Engineer: One residue stands out at this site: a phenylalanine in the target's tail, on a stretch that pairs with the binder's first strand. The target is a fibronectin type-III domain-containing protein from Schistosoma, possibly just one domain of it, and the design is a 94-residue minibinder.

Target: VKPPECSKPTAPSTPVNIKIIIIPPESPSSKSKLHITWQQPDDIPVTNFYIELKPSNSKTWQDVSADFTITEPDAILPTDNLQEFVSYEFRVIAENEAGKSLPSIPSNSIELGRYDQRKVMIGLNKSEFRGCLSIM

Starting binder: STYEVVMKEREVGNDTFLEIWVDGLLILSKNIAEGIENSDFDNAFRRFFERELGMKIDKIRAMLFKEGDRYILVISVKQGDRVNRHEIVFEKVQ

Backbone model:
């Protein structure tokens, strides 16, 4: 296949197929994380991606990738600055030397904490456990 | 207010039930063979908070962690604009 001799560089295509999985906390002191994946619909080179989020009831998008570089269509984001019981939407922008894509269609709304409904591995071996609940 | 929480198993025939008691009130009883889910704790503590403490709860999430020989149940509760986090550290008796 011969390369194009005079082709103009092209900005990346808009990312598609945004998928988001919330990774539950591993311990009481840790926070959940977000695993976000997407696809590029063609082979136009991408040098980096940006991820924006907003609460679903807001109209203002916030760049949450400013502190790190994303070069693959895959990212794990911390949730330290996100609120429990709030729903969020995400979108992705691709960039190369020729410019930026349009933002992707927003992801489905995802409520932080709601999808922690999973089976619990528990076996007390006939032992009794005691603790305290304090309510102010 | 502070409440004593007991988590234990009860054998009934060939079945084993997970039980949670709060100050002597049974709030959860479920056959372990059916599978225990985080939502079982959500529902049990929502009922306790609402019925026994008169709280109005918009949302609740409970997660159970195992750390060595103990369990830690973390319960987040939303009431209006307030979100409160409660931890129950379950220590083994004996």
């Amino acid at each position: 296949v011969k390369p194009p001799e005079c082709s103009k560089p092209t900005a990346p295509s808009t990312p598609v197929n945004i998928k988001i999985i919330i990774i539950p906390p591993e311990s009481p002191s840790s926070k959940s994380k977000l695993h976000i994946t997407w696809q590029q619909p063609d082979d136009i080179p991408v040098t980096n991606f940006y991820i924006e989020l907003k609460p679903s009831n807001s109209k203002t998008w916030q760049d949450v990738s400013a502190d790190f570089t994303i070069t693959e269509p895959d990212a794990i984001l911390p949730t330290d600055n996100l609120q429990e019981f709030v729903s969020y939407e995400f979108r992705v922008i691709a960039e190369n030397e020729a410019g930026k894509s349009l933002p992707s269609i927003p992801s489905n709304s995802i409520e932080l904490g709601r999808y922690d409904q999973r089976k619990v591995m528990i076996g007390l071996n006939k032992s009794e456990f005691r603790g305290c609940l304090s309510i102010m | 207010s502070t409440y004593e929480v007991v988590m234990k198993e009860r054998e009934v025939g060939n079945d084993t039930f997970l039980e949670i008691w709060v100050d002597g009130l049974l709030i959860l009883s479920k056959n372990i063979a059916e599978g225990i889910e985080n939502s079982d704790f959500d529902n049990a503590f929502r009922r306790f908070f609402e019925r026994e403490l008169g709280m109005k709860i918009d949302k609740i999430r409970a997660m159970l962690f195992k750390e060595g020989d103990r369990y830690i149940l973390v319960i987040s509760v939303k009431q209006g604009d307030r979100v409160n986090r409660h931890e129950i550290v379950f220590e083994k008796v004996q």

Analyst: That is the target's Phe129. Nothing here is assayed; every structure and every effect on binding is a model's prediction. All substitutions are in the binder, and each mutant is compared with the parent sequence, the best design so far.

Engineer: Take methionine 63 to tyrosine with phenylalanine 65 to tyrosine. Met63 rests on the target's Pro25, and Phe65 lies along Pro25 through Pro28. Is binding unchanged?

Analyst: No, predicted binding goes down, so the parent stays. Tyr65 keeps its contacts, but Tyr63 shifts to the target's Pro24 and Tyr115, and binder Leu64 loses the target's Ile122. The extra bulk may unsettle this strand.

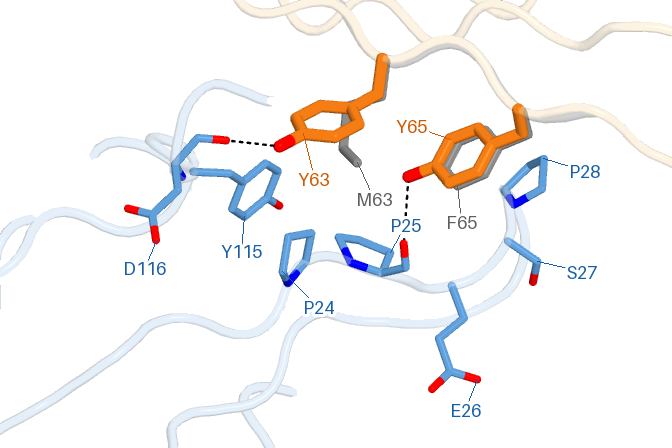
Methionine 63 and phenylalanine 65 to tyrosine near target Pro24 to Pro28 and Tyr115, with old side chains gray, new ones orange and target residues blue. Dashes in these pictures mark polar contacts in a single prediction; the discussion ignores those that don't recur across predictions.

Engineer: Consider isoleucine 36 to glutamate with lysine 78 to glutamate. Ile36 touches the target's Val120 and Ile122, bonding to Val120's backbone, while Lys78 touches its Phe85. Does this raise, lower or preserve binding?

Analyst: It lowers predicted binding and is discarded. Glu78 still meets Phe85, but Glu36 loses Val120, and binder Asn38 loses its backbone bond to the target's Arg118. A charge probably suits this greasy patch poorly.

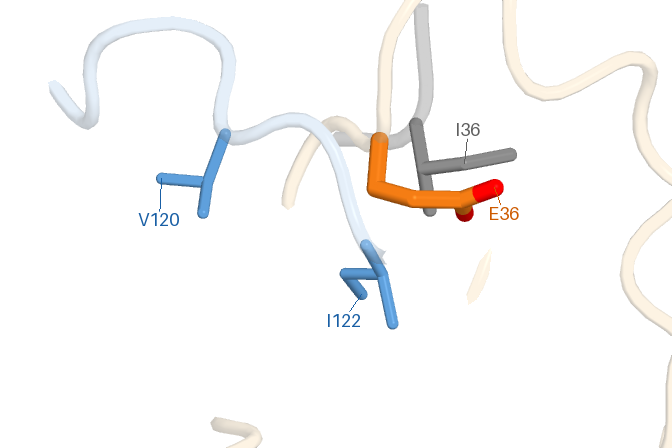
Isoleucine 36 to glutamate, with target Val120 and Ile122.

Engineer: Assume asparagine 38 to glutamate and serine 76 to tyrosine. Asn38 pairs backbones with the target's Arg118, and Ser76 hydrogen-bonds to its Glu84 beside Phe85. Is binding predicted to drop?

Analyst: No, it is predicted to stay level, and neither is kept. Glu38 adds a salt bridge to Arg118, while Tyr76 trades the hydrogen bond for packing. Gains and losses may cancel.

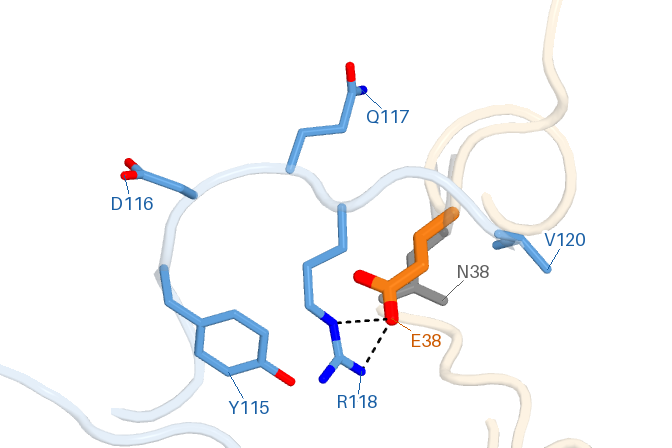
Asparagine 38 to glutamate, with target Tyr115 to Arg118 and Val120.

Engineer: What about tyrosine 3, glutamate 37 and valine 77, each to alanine? Tyr3 pairs backbones with the target's Leu133, Glu37 forms a salt bridge with its Lys119, and Val77 grazes its Phe85. Favourable or unfavourable?

Analyst: Neither; the prediction looks neutral, and the parent stands. The salt bridge goes, but Ala3 keeps the backbone bond, which needs no particular side chain. These side chains seem dispensable.

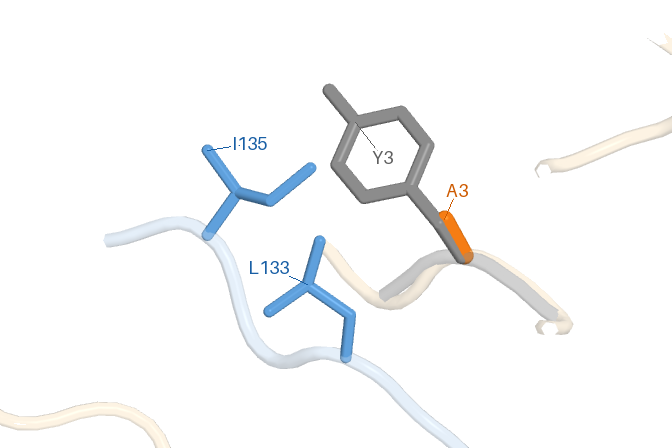
Tyrosine 3 to alanine, with target Leu133 and Ile135.

Engineer: Take methionine 63 to glutamate, serine 76 to alanine and glutamate 91 to arginine. They meet the target's Pro25, its Glu84 and Phe85, and the backbone of its Arg130, respectively. How well does this mutant bind?

Analyst: Probably less well, by the prediction, so it is dropped. Glu63 gains a salt bridge to the target's Arg118, Arg91 keeps the backbone bond, and Ala76 cannot hydrogen-bond to Glu84. Tyr76 also loses that bond without net harm, so suspicion falls tentatively on replacing Met63.

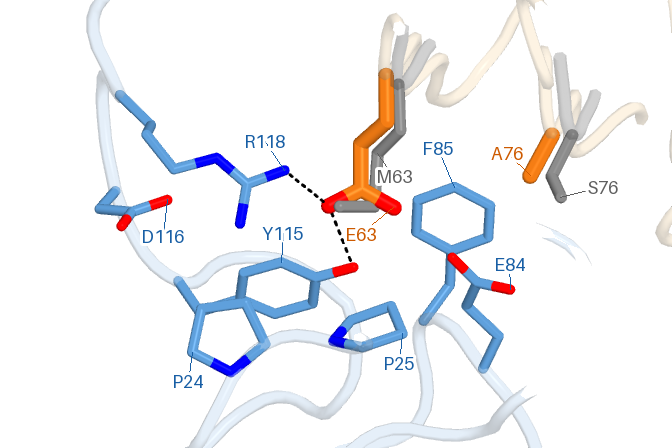
Methionine 63 to glutamate and serine 76 to alanine, with target Pro25, Glu84, Phe85, Tyr115 and Arg118.

Engineer: Consider valine 5 to asparagine with arginine 61 to serine. Val5 pairs backbones with the target's Gly131, while Arg61 forms a salt bridge with its Glu84 and touches Phe85 and Gly113. Is binding unchanged?

Analyst: No, predicted binding goes up, and this becomes the parent sequence. Asn5 keeps the pairing, and Ser61 exchanges the salt bridge for a hydrogen bond to Gly113's backbone. Binder Asn38 and Ser39 newly reach the target's Tyr115 and Asp116. A smaller residue may let that loop settle closer, though either substitution could be responsible.

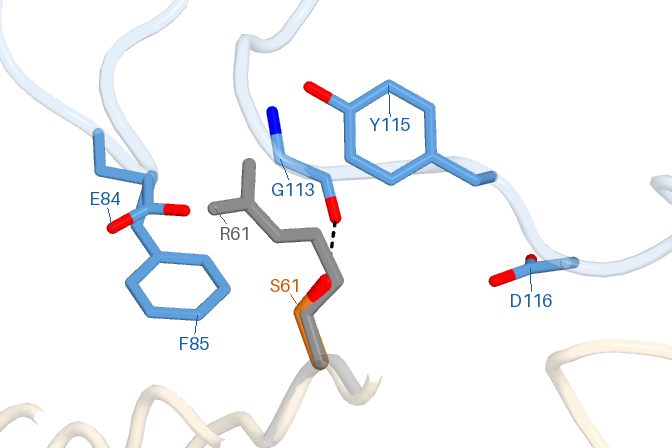
Arginine 61 to serine, with target Glu84, Phe85, Gly113, Tyr115 and Asp116.

Engineer: Now methionine 7 to lysine with phenylalanine 41 to histidine. Met7 touches the target's Ile122 and Leu124 and pairs with Phe129's backbone, while Phe41 rests on its Val120. Is binding raised, lowered or preserved?

Analyst: Predicted binding is sharply lowered, and the mutant is discarded. No reliable bound arrangement emerges. Putting polar groups against these hydrophobic residues is the likely cost.

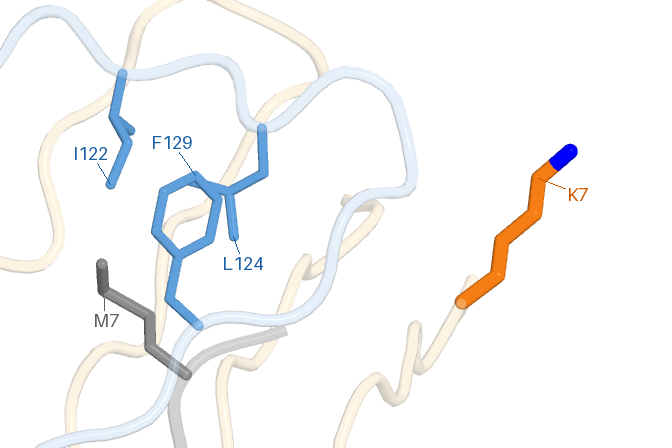
Methionine 7 to lysine, overlaid on the parent's pose, with target Ile122, Leu124 and Phe129.

Engineer: Assume glutamate 11 to tryptophan and isoleucine 60 to valine. Glu11 forms a salt bridge with the target's Lys126, and Ile60 only brushes its Phe85. Does predicted binding drop?

Analyst: No, it stays level, and the parent remains. Trp11 lies against Lys126 instead, while Val60 stays marginal. That salt bridge appears replaceable.

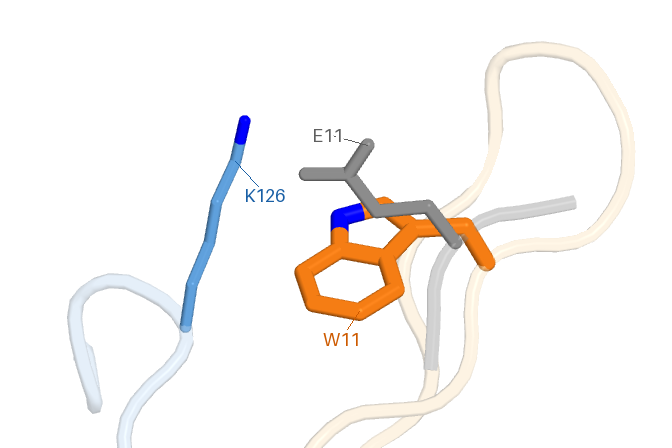
Glutamate 11 to tryptophan, with target Lys126.

Engineer: Take tyrosine 3 to isoleucine with glutamate 11 to aspartate. Tyr3 pairs with the target's Leu133 and now touches Ile135, and Glu11 meets its Lys126. Is that favourable or unfavourable?

Analyst: Neither; it is predicted to be neutral and is not kept. Ile3 loses Ile135 but retains the backbone bond, and Asp11 retains the salt bridge. Both positions look tolerant.

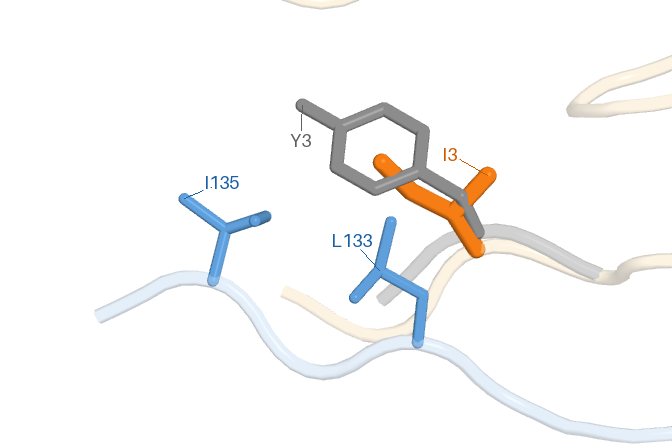
Tyrosine 3 to isoleucine, with target Leu133 and Ile135.

Engineer: Consider threonine 2 to glycine, aspartate 69 to tryptophan and valine 83 to lysine. Thr2 touches the target's Cys132, Asp69 skims its Phe129, and Val83 touches its Phe85. How does this one bind?

Analyst: Probably about as well as the parent, which stays. In the model, Gly2 gives up its packing, Trp69 hardly reaches Phe129, and Lys83 hydrogen-bonds to the backbone of the target's Glu84. These positions seem peripheral.

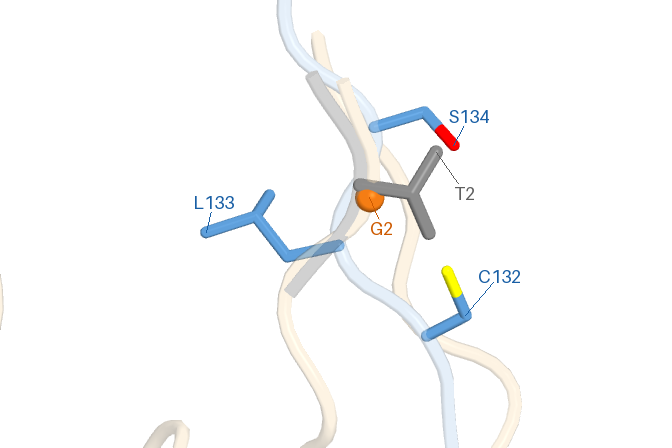
Threonine 2 to glycine, with target Cys132, Leu133 and Ser134.

Engineer: Take valine 89 to isoleucine with valine 93 to asparagine. Val89 grazes the target's Arg130 to Cys132, while Val93 pairs with its Glu128 and touches Arg130. Is binding unchanged?

Analyst: Yes, essentially unchanged in the prediction, so neither is kept. Ile89 stays marginal, and Asn93 adds a hydrogen bond to Glu128. At the binder's tip, that bond may merely replace one to water.

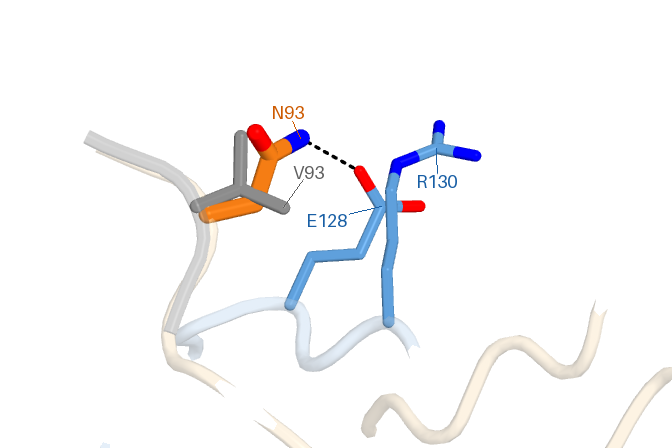
Valine 93 to asparagine, with target Glu128 and Arg130.

Engineer: Consider leucine 18 to isoleucine, glutamate 67 to glutamine and phenylalanine 90 to isoleucine. Leu18 touches the target's Ile122 and Leu124, Glu67 its Pro28, and Phe90 its Phe129 and Arg130. Do they raise, lower or preserve binding?

Analyst: They raise predicted binding, and all three enter the parent sequence. Both isoleucines keep the same partners, Gln67 eases away from Pro28, and binder Phe41 gains Ile122. The hydrophobic side chains may fit together better, but the contacts do not single out a cause.

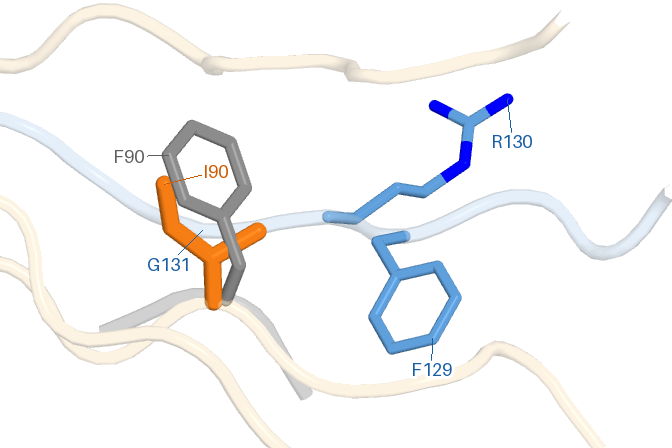
Phenylalanine 90 to isoleucine, with target Phe129, Arg130 and Gly131.

Engineer: Assume isoleucine 18 to leucine and isoleucine 72 to tryptophan. Ile18 touches the target's Ile122 and Leu124, and Ile72 its Pro28. Is binding predicted to drop?

Analyst: Yes, it is predicted to drop, so both isoleucines stay. Trp72 still meets Pro28, but Leu18 loses Leu124, and binder Phe41, Leu64 and Tyr71 all lose Ile122. Either the reversion or the bulky ring could be loosening that cluster.

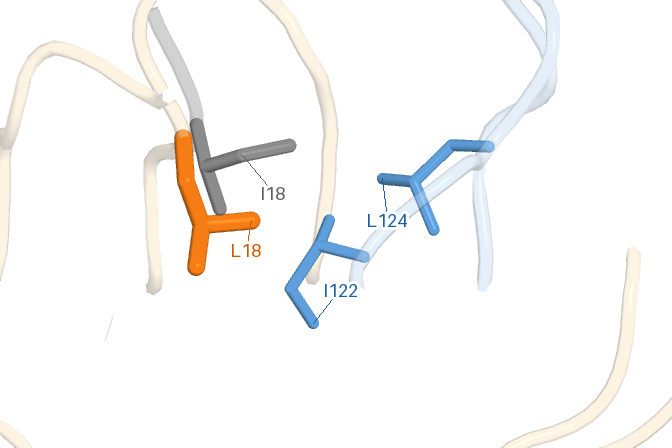
Isoleucine 18 to leucine, with target Ile122 and Leu124.

Engineer: Take arginine 85 to phenylalanine with histidine 86 to threonine. Binder Arg85 hydrogen-bonds to the backbone of the target's Pro28, while His86 bonds to its Ser134 backbone and touches Leu133 and Ile135. Favourable or unfavourable?

Analyst: Strongly unfavourable in the prediction, with no convincing complex, so it is rejected. Phenylalanine cannot donate arginine's hydrogen bond, and threonine may be too short to replace histidine. Either loss could matter.

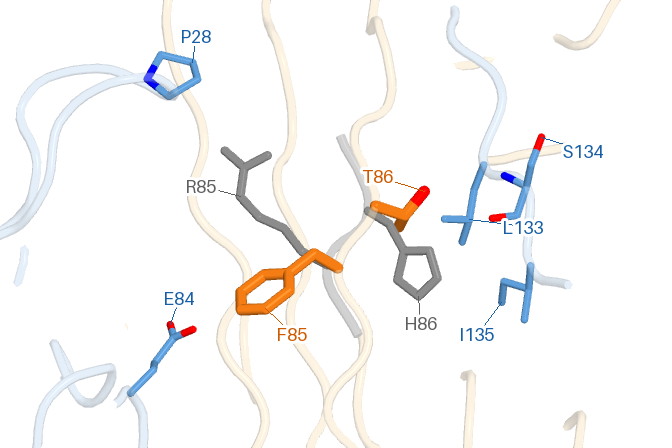
Arginine 85 to phenylalanine and histidine 86 to threonine, overlaid on the parent's pose, with target Pro28, Glu84 and Leu133 to Ile135.

Engineer: Consider glutamate 9 to arginine, isoleucine 36 to valine and aspartate 69 to asparagine. Glu9 hydrogen-bonds to the target's backbone at Leu124 and Lys126, Ile36 holds its Val120, and Asp69 skims its Phe129. How well does this bind?

Analyst: Probably far less well; no trustworthy complex is predicted, and the parent stays. Arginine's side chain cannot accept hydrogen bonds as glutamate's does, and it brings positive charge near Lys126. The other substitutions may contribute too.

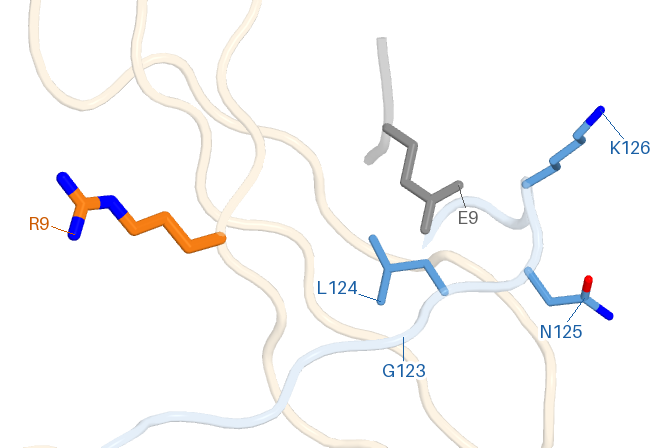
Glutamate 9 to arginine, overlaid on the parent's pose, with target Gly123 to Lys126.

Engineer: Take phenylalanine 49 to tyrosine, phenylalanine 65 to valine and aspartate 69 to asparagine. Phe49 touches the target's Leu133 and Ile135, Phe65 spans its Pro25 through Pro28, and Asp69 skims its Phe129. Is binding unchanged?

Analyst: No, predicted binding falls steeply, leaving no dependable pose, so the parent stays. Valine probably cannot cover the proline-rich loop, and Tyr49 may bury a hydroxyl. Asn69 appears in the previous mutant too and cannot be cleared, although tryptophan is tolerated there.

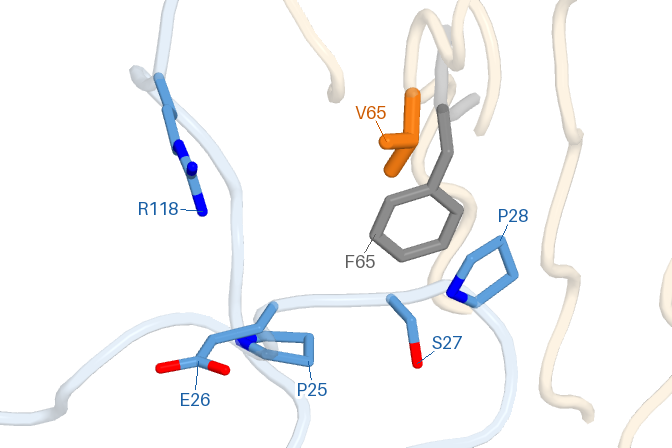
Phenylalanine 65 to valine, with target Pro25 to Pro28 and Arg118.

Engineer: Which design comes out best?

Analyst: The one carrying valine 5 to asparagine, leucine 18 to isoleucine, arginine 61 to serine, glutamate 67 to glutamine and phenylalanine 90 to isoleucine. It is predicted to bind far better than the start, with a confidently modelled interface.

Final binder: STYENVMKEREVGNDTFIEIWVDGLLILSKNIAEGIENSDFDNAFRRFFERELGMKIDKISAMLFKQGDRYILVISVKQGDRVNRHEIVIEKVQ

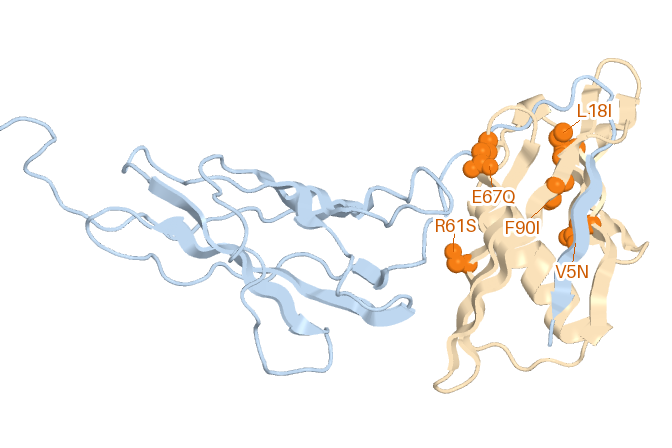
The whole final complex, with the target pale blue, the binder pale orange and side chains that differ from the start as orange spheres.

Engineer: What does this target want from a binder?

Analyst: The predictions favor backbone pairing with the target's Glu128 to Ile135, through the binder's first and last strands. They favor hydrophobic side chains at binder positions 7, 18, 36, 41 and 90, facing the target's Val120, Ile122, Leu124 and Phe129, and a ring at 65 along its proline-rich loop. Small, polar Ser61 appears to suit the target's Gly113, while binder positions 3 and 11 are forgiving.

With the caution that substitutions come in groups, they also favor keeping binder Phe49, Met63 and the hydrogen bonds of Glu9, Arg85 and His86. They weigh against charges in the hydrophobic patch, extra bulk at 63 or 72, and relying on an added salt bridge for improvement.